Mutating a nanobody against an acyl carrier protein

The target was an acyl carrier protein from Chloroflexota: MSAVEDTVKDIVVKIVHCEREILKPEATFQDMKADSLDMVQVLVALEDEFGIEIPDEDAQKFKNFGDFVSYVEARVAEKKGNA

The starting binder was a 121-residue nanobody: QVQLVESGGGVVQPGRSLRLSCAASGFTSDFGIMGWYRQAPGKQRELVASIDLISGRTNYADSVKGRFTISRDNSKNTMYLQMNSLKPEDTAVYYCAKEDILKRRPTDQYWGQGTQVTVSS

A model of the two together, with the target as the first chain:
């Protein structure tokens, strides 16, 4: 879990240019001072990094940083599950 | 399913104000850009104002700067357009819309049915 979270943090910091310390599970996109373009770029980077797809329907449900981490963790687990 | 419903249109005299509302349902995220567009008879639809749902950054057509203000109320999932100092050239059907800016989807916009604003003396 910490490895996925750390990687997601690295991506968000690089794209949004926020302080890493604010990336707690409850941190909203406003707390990050992100805009919608930043978040699209984060979604693209997450898809590329983890080899997953994030459908628009799912992305529209994200409210905070914890939602990104939980979603990626679940999708990575599914991908690695029963190889 | 996403639905957008406009309200607040009407007939007013020049110099008066109106406040348009756009009630959104089916949205679960603050992600994206929403806006107000207008279309006068015989003219192309034009962007009037937009707001980034995350940052709150706004953009306005030059013709309405200083007179119109876009805002939102996250607790009610509602977007507003405050229209002050209305002029006859502001007469149009006003539509709210949400733009889909995700990279892998065709640009599908969700539109309301429109609300008429008429400014006449």
């Amino acid at each position: 879990m910490s490895a996925v979270e750390d990687t997601v943090k690295d991506i968000v910091v690089k794209i949004v240019h926020c302080e890493r310390e604010i990336l707690k599970p409850e941190a909203t996109f406003q707390d990050m001072k992100a805009d919608s373009l930043d978040m699209v770029q984060v979604l693209v980077a997450l898809e590329d990094e983890f080899g997953i797809e994030i459908p628009d329907e799912d992305a529209q449900k994200f409210k905070n940083f914890g939602d990104f981490v939980s979603y990626v963790e679940a999708r990575v687990a599914e991908k690695k599950g029963n190889a | 399913q996403v639905q957008l419903v406009e309200s607040g249109g009407g007939v007013v005299q020049p110099g008066r104000s109106l406040r348009l509302s756009c009630a959104a349902s089916g949205f679960t995220s603050d992600f994206g850009i929403m806006g107000w567009y207008r279309q006068a008879p015989g003219k192309q639809r034009e962007l009037v104002a937009s707001i980034d749902l995350i940052s709150g950054r706004t953009n306005y057509a030059d013709s309405v700067k200083g007179r119109f203000t876009i805002s939102r109320d996250n607790s009610k999932n509602t977007m507003y357009l405050q229209m002050n100092s209305l002029k006859p050239e502001d007469t149009a059907v006003y539509y709210c819309a949400k733009e889909d800016i995700l990279k892998r989807r065709p640009t599908d916009q969700y539109w309301g049915q429109g609300t008429q604003v008429t400014v006449s003396s």

The site was mostly helical. The target offered a hydrophobic patch at Met39, Val40, Leu43 and Val44, the polar residues Ser36 and Gln60, and the acids Asp35, Glu47, Asp48 and Asp56. The nanobody met this surface with all three binding loops, CDR1, CDR2 and CDR3. Numbering is sequential along each chain and follows no antibody scheme. All structures and binding outcomes here were computed rather than measured.

Each mutant was made from the best design so far, the incumbent, and compared with it. The first changed Ser29 to Gln in CDR1 and Ser55 to Tyr in CDR2. Ser29 had hydrogen-bonded to the backbone of target Gln60, and Ser55 had rested against target Asp35. In silico, affinity declined relative to the starting design. No reliable binding pose emerged. Either larger side chain may have crowded the interface.

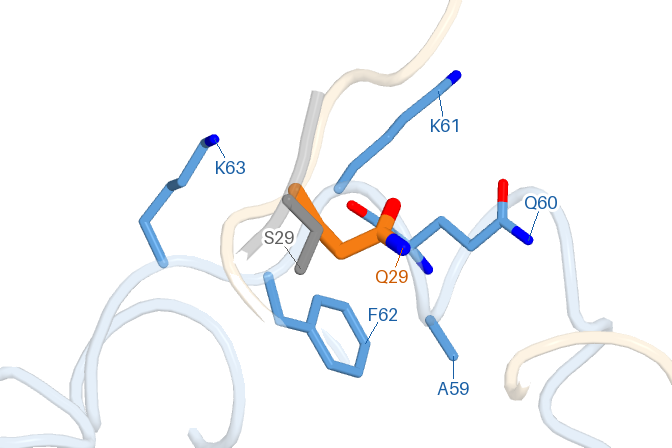
Ser29 to Gln overlaid on the earlier pose, with the old side chain gray, the new one orange and target residues Ala59 to Lys63 blue. In every panel, a dashed line is a polar contact in that particular model; the text goes by what most predictions agree on, which may be fewer bonds.

The binder was next altered by Asp52 to His in CDR2 and Arg104 to Asn in CDR3. Asp52 had hydrogen-bonded to the side chain and backbone of target Ser36, while Arg104 had formed a salt bridge with target Glu47. The predicted grip loosened. The complex could not be modelled with confidence, and losing either polar attachment could have been responsible.

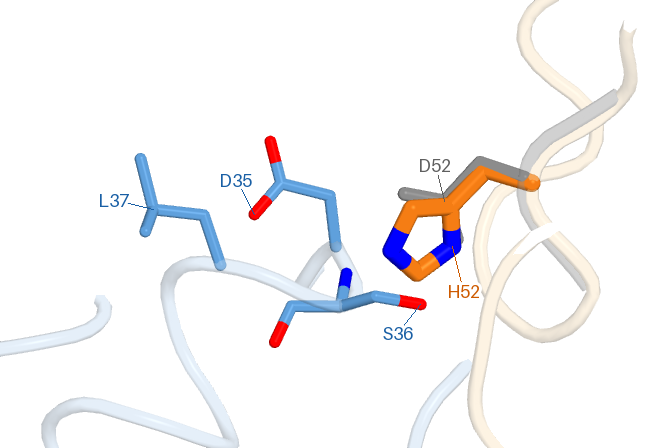
Asp52 to His overlaid on the earlier pose, beside target Asp35, Ser36 and Leu37.

Another mutant combined Arg104 to Tyr with Arg105 to Ser. Of these arginines, only Arg104 had a steady partner, target Glu47. Against the incumbent, the mutant roughly tied on predicted affinity. Tyr104 hydrogen-bonded to Glu47, and binder Lys103 gained contacts with target Val40 and the backbone of target Ile54. These may have offset the loss of the salt bridge and some CDR1 contacts. The starting design stayed.

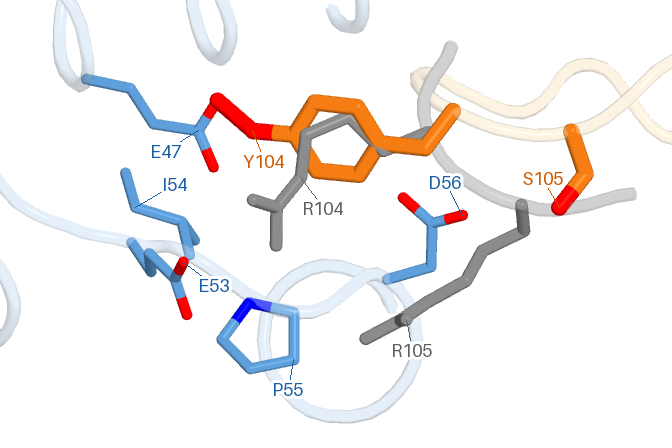
Arg104 to Tyr and Arg105 to Ser, with target Glu47 and Glu53 through Asp56.

Gly32 to Ala in CDR1 came with Ile101 to Tyr in CDR3. The Gly32 backbone had hydrogen-bonded to target Ser36, and Ile101 had lain against target Ser36 and Val40. This mutant was predicted to be a stronger binder and became the incumbent. Ala32 kept the backbone bond, while Tyr101 also reached target Leu37. In CDR1, Phe27 met target Gln60 as Thr28 and Ser29 gave up contacts. The broad ring may have covered the helix better, though neither mutation was tested alone.

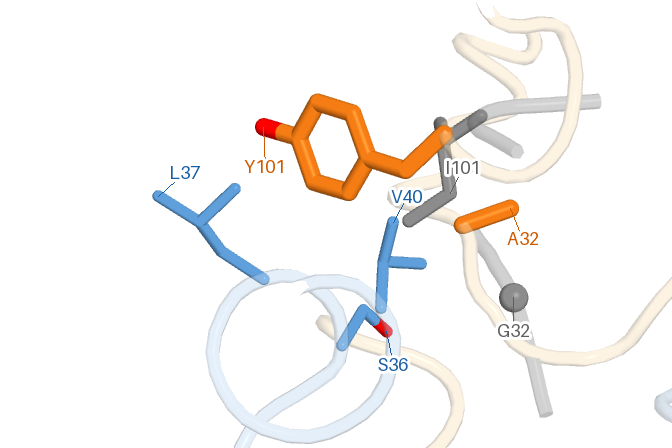
Ile101 to Tyr and Gly32 to Ala, with target Ser36, Leu37 and Val40.

Thr28 to Ser was then paired with Tyr101 to Ser. Thr28 had only grazed target Gln60, whereas Tyr101 had covered target Ser36, Leu37 and Val40. The pair was expected to weaken the complex. Ser28 remained peripheral, Ser101 scarcely reached the target, and binder Ala32 lost its bond to Ser36. Removal of the ring seemed the likelier cause.

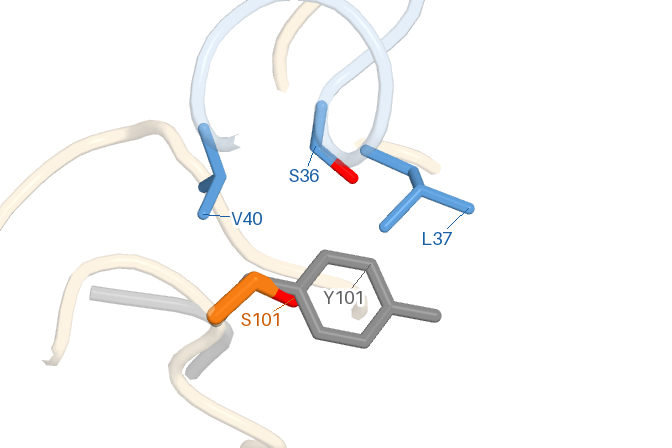
Tyr101 to Ser, with target Ser36, Leu37 and Val40.

Tyr101 to Phe removed only the hydroxyl from the ring lying over that same patch. Modelled engagement of the target persisted about unchanged, and Tyr101 was retained. Phe101 packed against target Ser36 alone, suggesting that neither the hydroxyl nor the contacts with target Leu37 and Val40 were essential when a ring was present.

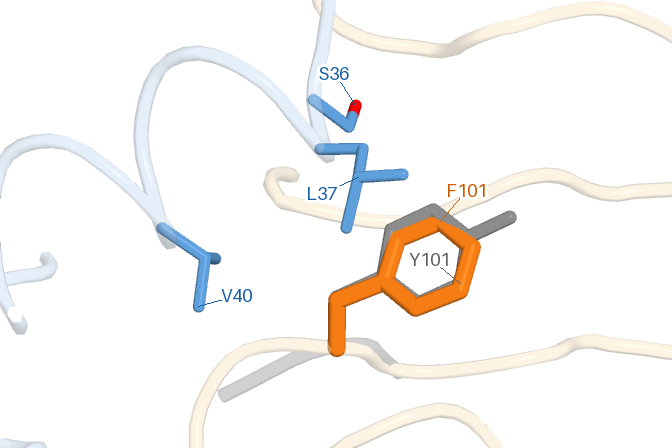
Tyr101 to Phe, with target Ser36, Leu37 and Val40.

The next mutant carried Ser29 to Leu and Asp52 to Arg. Ser29 now just brushed target Gln60, and Asp52 held target Ser36 while sitting near the like charge of target Asp35. In silico, affinity fell sharply relative to the incumbent, and no dependable pose was found. A positive charge near Asp35 might look attractive, but the long arginine probably could not reproduce aspartate's hydrogen bonds. Leu29 may also have contributed.

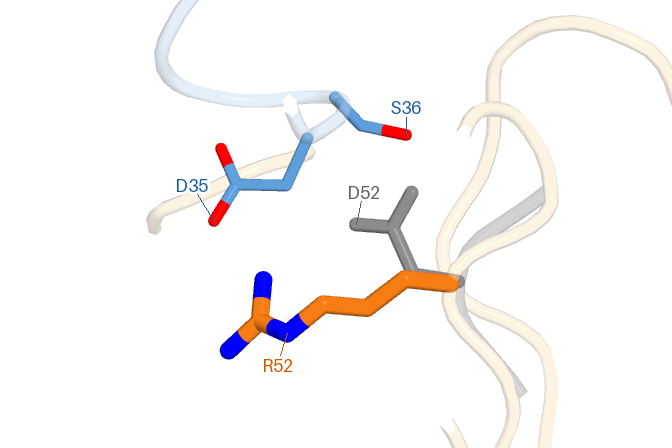
Asp52 to Arg overlaid on the earlier pose, beside target Asp35 and Ser36.

The binder was then altered by Leu102 to Tyr, at a CDR3 position that had packed against target Asp56 and Ala59. Its predicted grip tightened greatly, making this the new incumbent. Tyr102 itself only skimmed target Val40 and Asp56, so its own contacts did not explain the gain. Elsewhere, binder Ser29 and the Asp30 backbone gained hydrogen bonds to target Gln60, and binder Ile54 settled against target Met39. The benefit may have come indirectly, through the seating of the other loops.

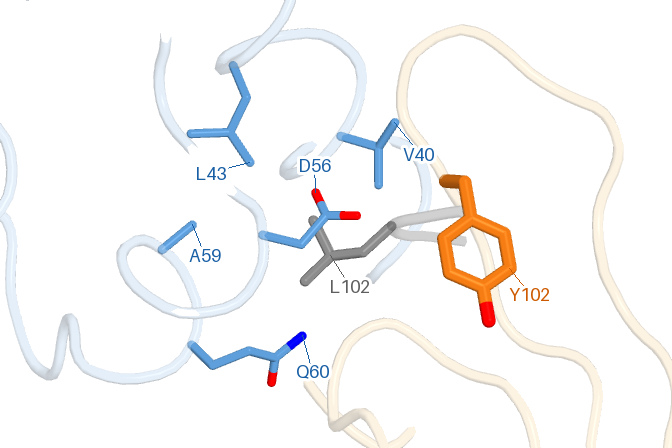
Leu102 to Tyr, with target Val40, Leu43, Asp56, Ala59 and Gln60.

Arg57 to Phe replaced the CDR2 residue that formed a salt bridge with target Asp35. Against the incumbent, this mutant lost heavily on predicted affinity. Phe57 found no stable partner, and the contacts of binder Asp30 with target Gln60 and binder Ile54 with target Met39 disappeared. The charge pair probably anchored CDR2 in a way that a neutral ring could not.

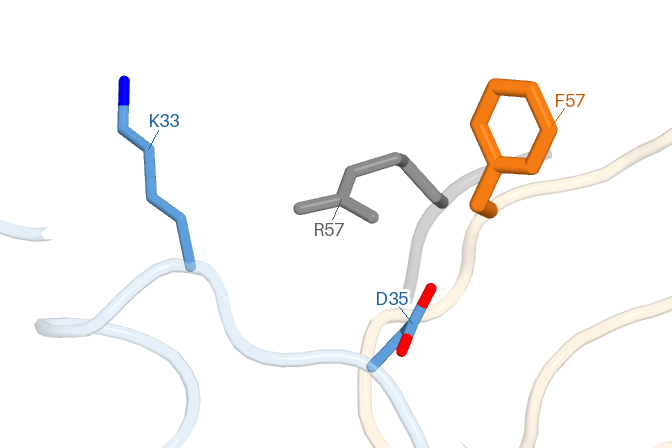
Arg57 to Phe, with target Lys33 and Asp35.

Ser55 to Met was combined with Arg104 to His. Ser55 had touched target Asp35, while Arg104 now lay against target Val44 and formed salt bridges with target Glu47 and Asp48. The mutant was predicted to be a much weaker binder. Met55 spread over target Lys33, Ala34 and Asp35, and His104 kept Val44 but offered only a hydrogen bond to Glu47. Histidine is mostly neutral, so lost charge was a plausible cause, as was added bulk at position 55.

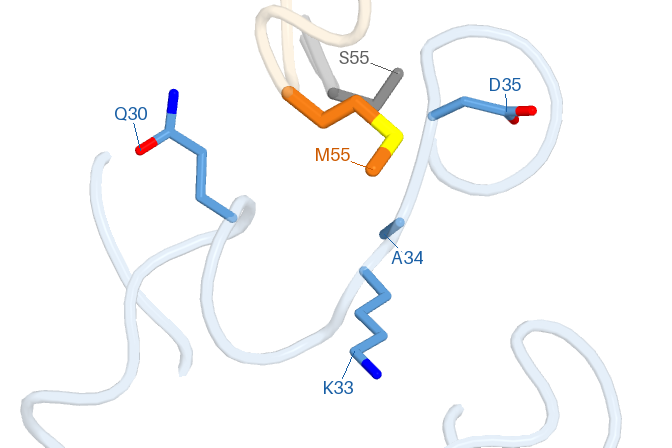
Ser55 to Met, with target Gln30, Lys33, Ala34 and Asp35.

Tyr102 to Pro exchanged a residue in light contact with target Val40 and Asp56. It was expected to leave the complex about as stable as before, and was not adopted. Pro102 grazed Val40, binder Phe31 gained target Gln60, and binder Ile54 lost target Met39. Since such a different residue did as well, the earlier gain may have owed more to removing leucine than to adding an aromatic ring.

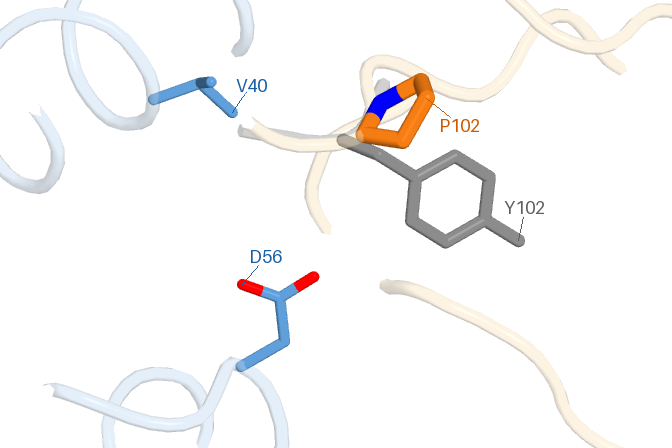
Tyr102 to Pro, with target Val40 and Asp56.

Ser55 to Tyr was next made alone, changing the residue that rested on target Asp35. Modelled engagement waned markedly. Tyr55 touched target Lys33 and Asp35 and its backbone hydrogen-bonded to target Gln30, but binder Ile54 lost target Met39. A large residue here may have shifted CDR2 at a cost that its extra contacts could not repay.

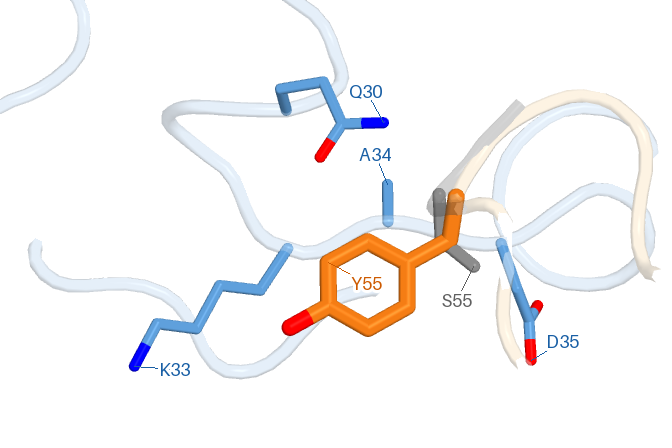
Ser55 to Tyr, with target Gln30, Lys33, Ala34 and Asp35.

Tyr102 to Arg put a positive charge where the ring had skimmed target Val40 and Asp56. In silico, affinity improved, and this mutant became the incumbent. Arg102 formed a salt bridge with Asp56. Its long, charged side chain likely turned a glancing contact into a useful attraction.

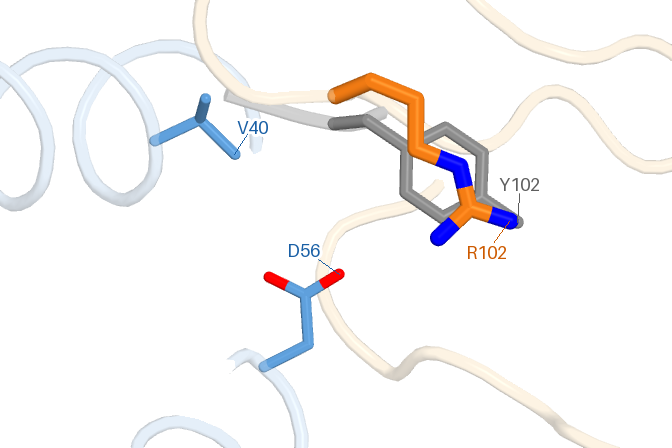
Tyr102 to Arg, with target Val40 and Asp56.

The binder was next altered by Asp30 to Asn and Lys103 to Arg. The Asp30 backbone had bonded to target Gln60. Lys103 had touched target Val44, paired with target Glu47 and hydrogen-bonded to the backbone of target Ile54. The predicted grip stayed about the same, so the incumbent remained. Those interactions survived, and Arg103 also reached target Val40, Leu43 and Asp56, but binder Arg102 lost its own salt bridge to Asp56. One arginine seemed simply to have taken the other's partner.

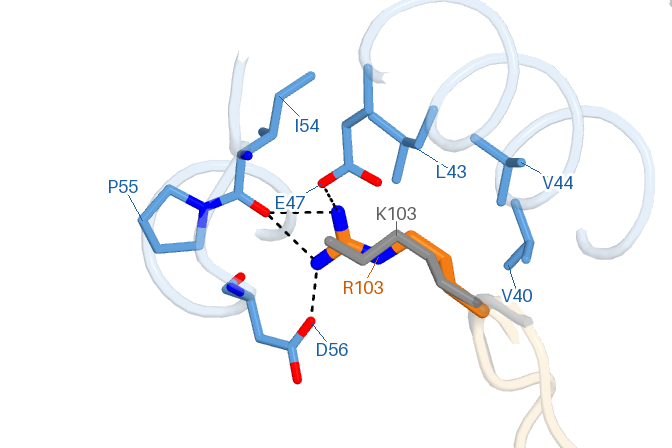
Lys103 to Arg, with target residues including Val44, Glu47, Ile54 and Asp56.

Asp30 to Tyr came with Arg104 to Lys. Asp30 had contacted target Gln60, and Arg104 had engaged target Val44, Glu47 and Asp48. Against the incumbent, the mutant lost by a wide margin on predicted affinity. Tyr30 lay against Gln60 and bonded to its backbone, while Lys104 kept only the salt bridge to Asp48. Lysine may have been unable to span both acids as arginine's broad tip did, although Tyr30 could have shared the blame.

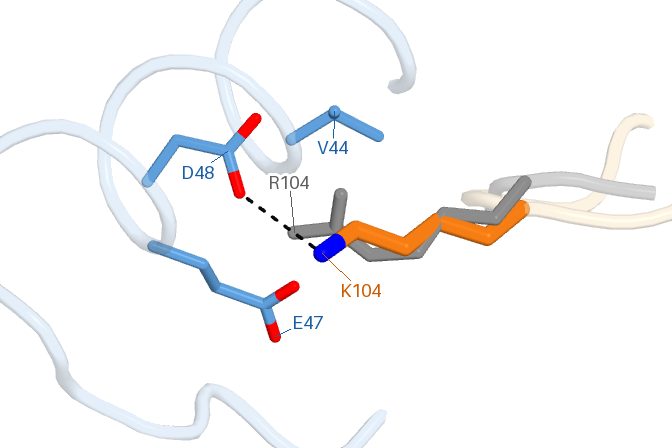
Arg104 to Lys, with target Val44, Glu47 and Asp48.

Phe31 to Arg in CDR1 was paired with Ser55 to Thr. Phe31 had nestled among target Met39, Val40, Leu43 and Ala59, and Ser55 had touched target Asp35. The mutant was predicted to be a far weaker binder and could not be placed reliably on the target. Burying a charge among hydrophobic residues is costly and was the likelier cause, though the effect of Thr55 was not isolated.

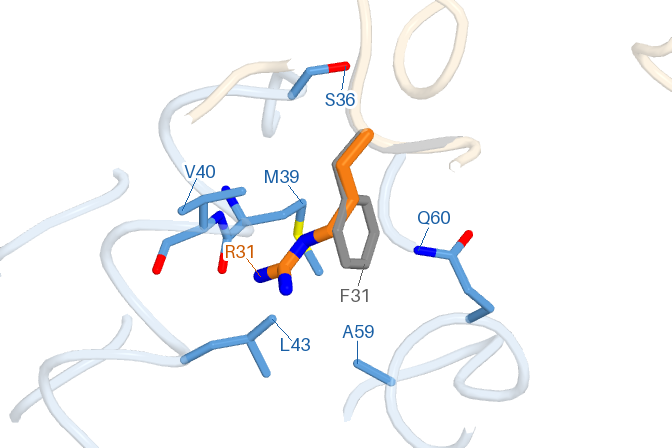
Phe31 to Arg overlaid on the earlier pose, with target residues including Met39, Val40, Leu43 and Ala59.

Ala32 to Gly restored the starting residue, alongside Leu53 to His in CDR2. The Ala32 backbone had bonded to target Ser36, which Leu53 touched only lightly. The pair was expected to weaken the complex severely. With no trustworthy pose, contacts could not explain why. Glycine may have loosened CDR1, or histidine may have fitted poorly.

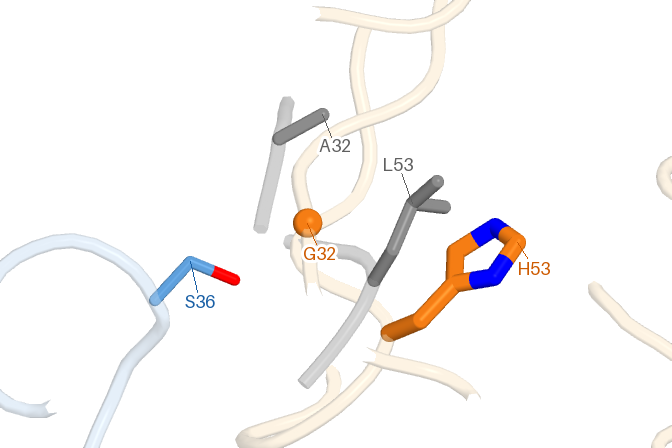
Ala32 to Gly and Leu53 to His, with target Ser36.

Asp52 to Tyr, made alone, replaced the acid that sat near target Asp35 and hydrogen-bonded to target Ser36. Modelled engagement dropped steeply, leaving no convincing pose. Together with the histidine and arginine mutants, this suggested that aspartate's compact shape and hydrogen bonds outweighed any repulsion from Asp35.

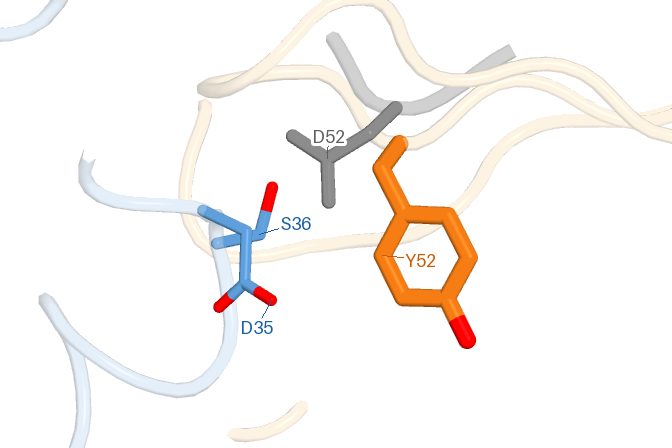
Asp52 to Tyr, with target Asp35 and Ser36.

The best design overall carried Gly32 to Ala, Ile101 to Tyr and Leu102 to Arg, the last reached by way of tyrosine. It had a confidently modelled interface and was predicted to bind far better than the starting design.

Its sequence was: QVQLVESGGGVVQPGRSLRLSCAASGFTSDFAIMGWYRQAPGKQRELVASIDLISGRTNYADSVKGRFTISRDNSKNTMYLQMNSLKPEDTAVYYCAKEDYRKRRPTDQYWGQGTQVTVSS

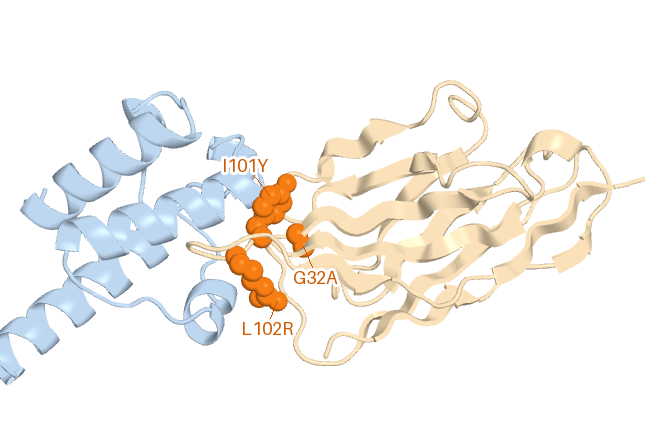
The whole final complex, with the target pale blue, the binder pale orange and the side chains that differ from the start as orange spheres.

For this target, the predictions favored a hydrophobic center flanked by specific polar contacts. Binder Phe31 covered the patch at target Met39, Val40, Leu43 and Ala59, with binder Ile54 also reaching Met39. Target Ser36 was best served by the short hydrogen-bonding side chain of binder Asp52, the backbone of binder Ala32 and an aromatic ring, Tyr or Phe, at position 101. Binder Ser29 and Asp30 added hydrogen bonds to target Gln60.

The predictions also favored positive partners for the target's acids: binder Arg57 for Asp35, Arg102 for Asp56, Lys103 for Glu47, and Arg104 for both Glu47 and Asp48. They argued against bulky residues at binder positions 52 and 55, leucine at 102, and losing the charge at 57. Less certainly, because the mutations came in pairs, they disfavored a charge at 31, a small residue at 101, and Asn, His or Lys at 104. Extra contacts alone did not assure better predicted binding, especially when an existing contact was lost in exchange.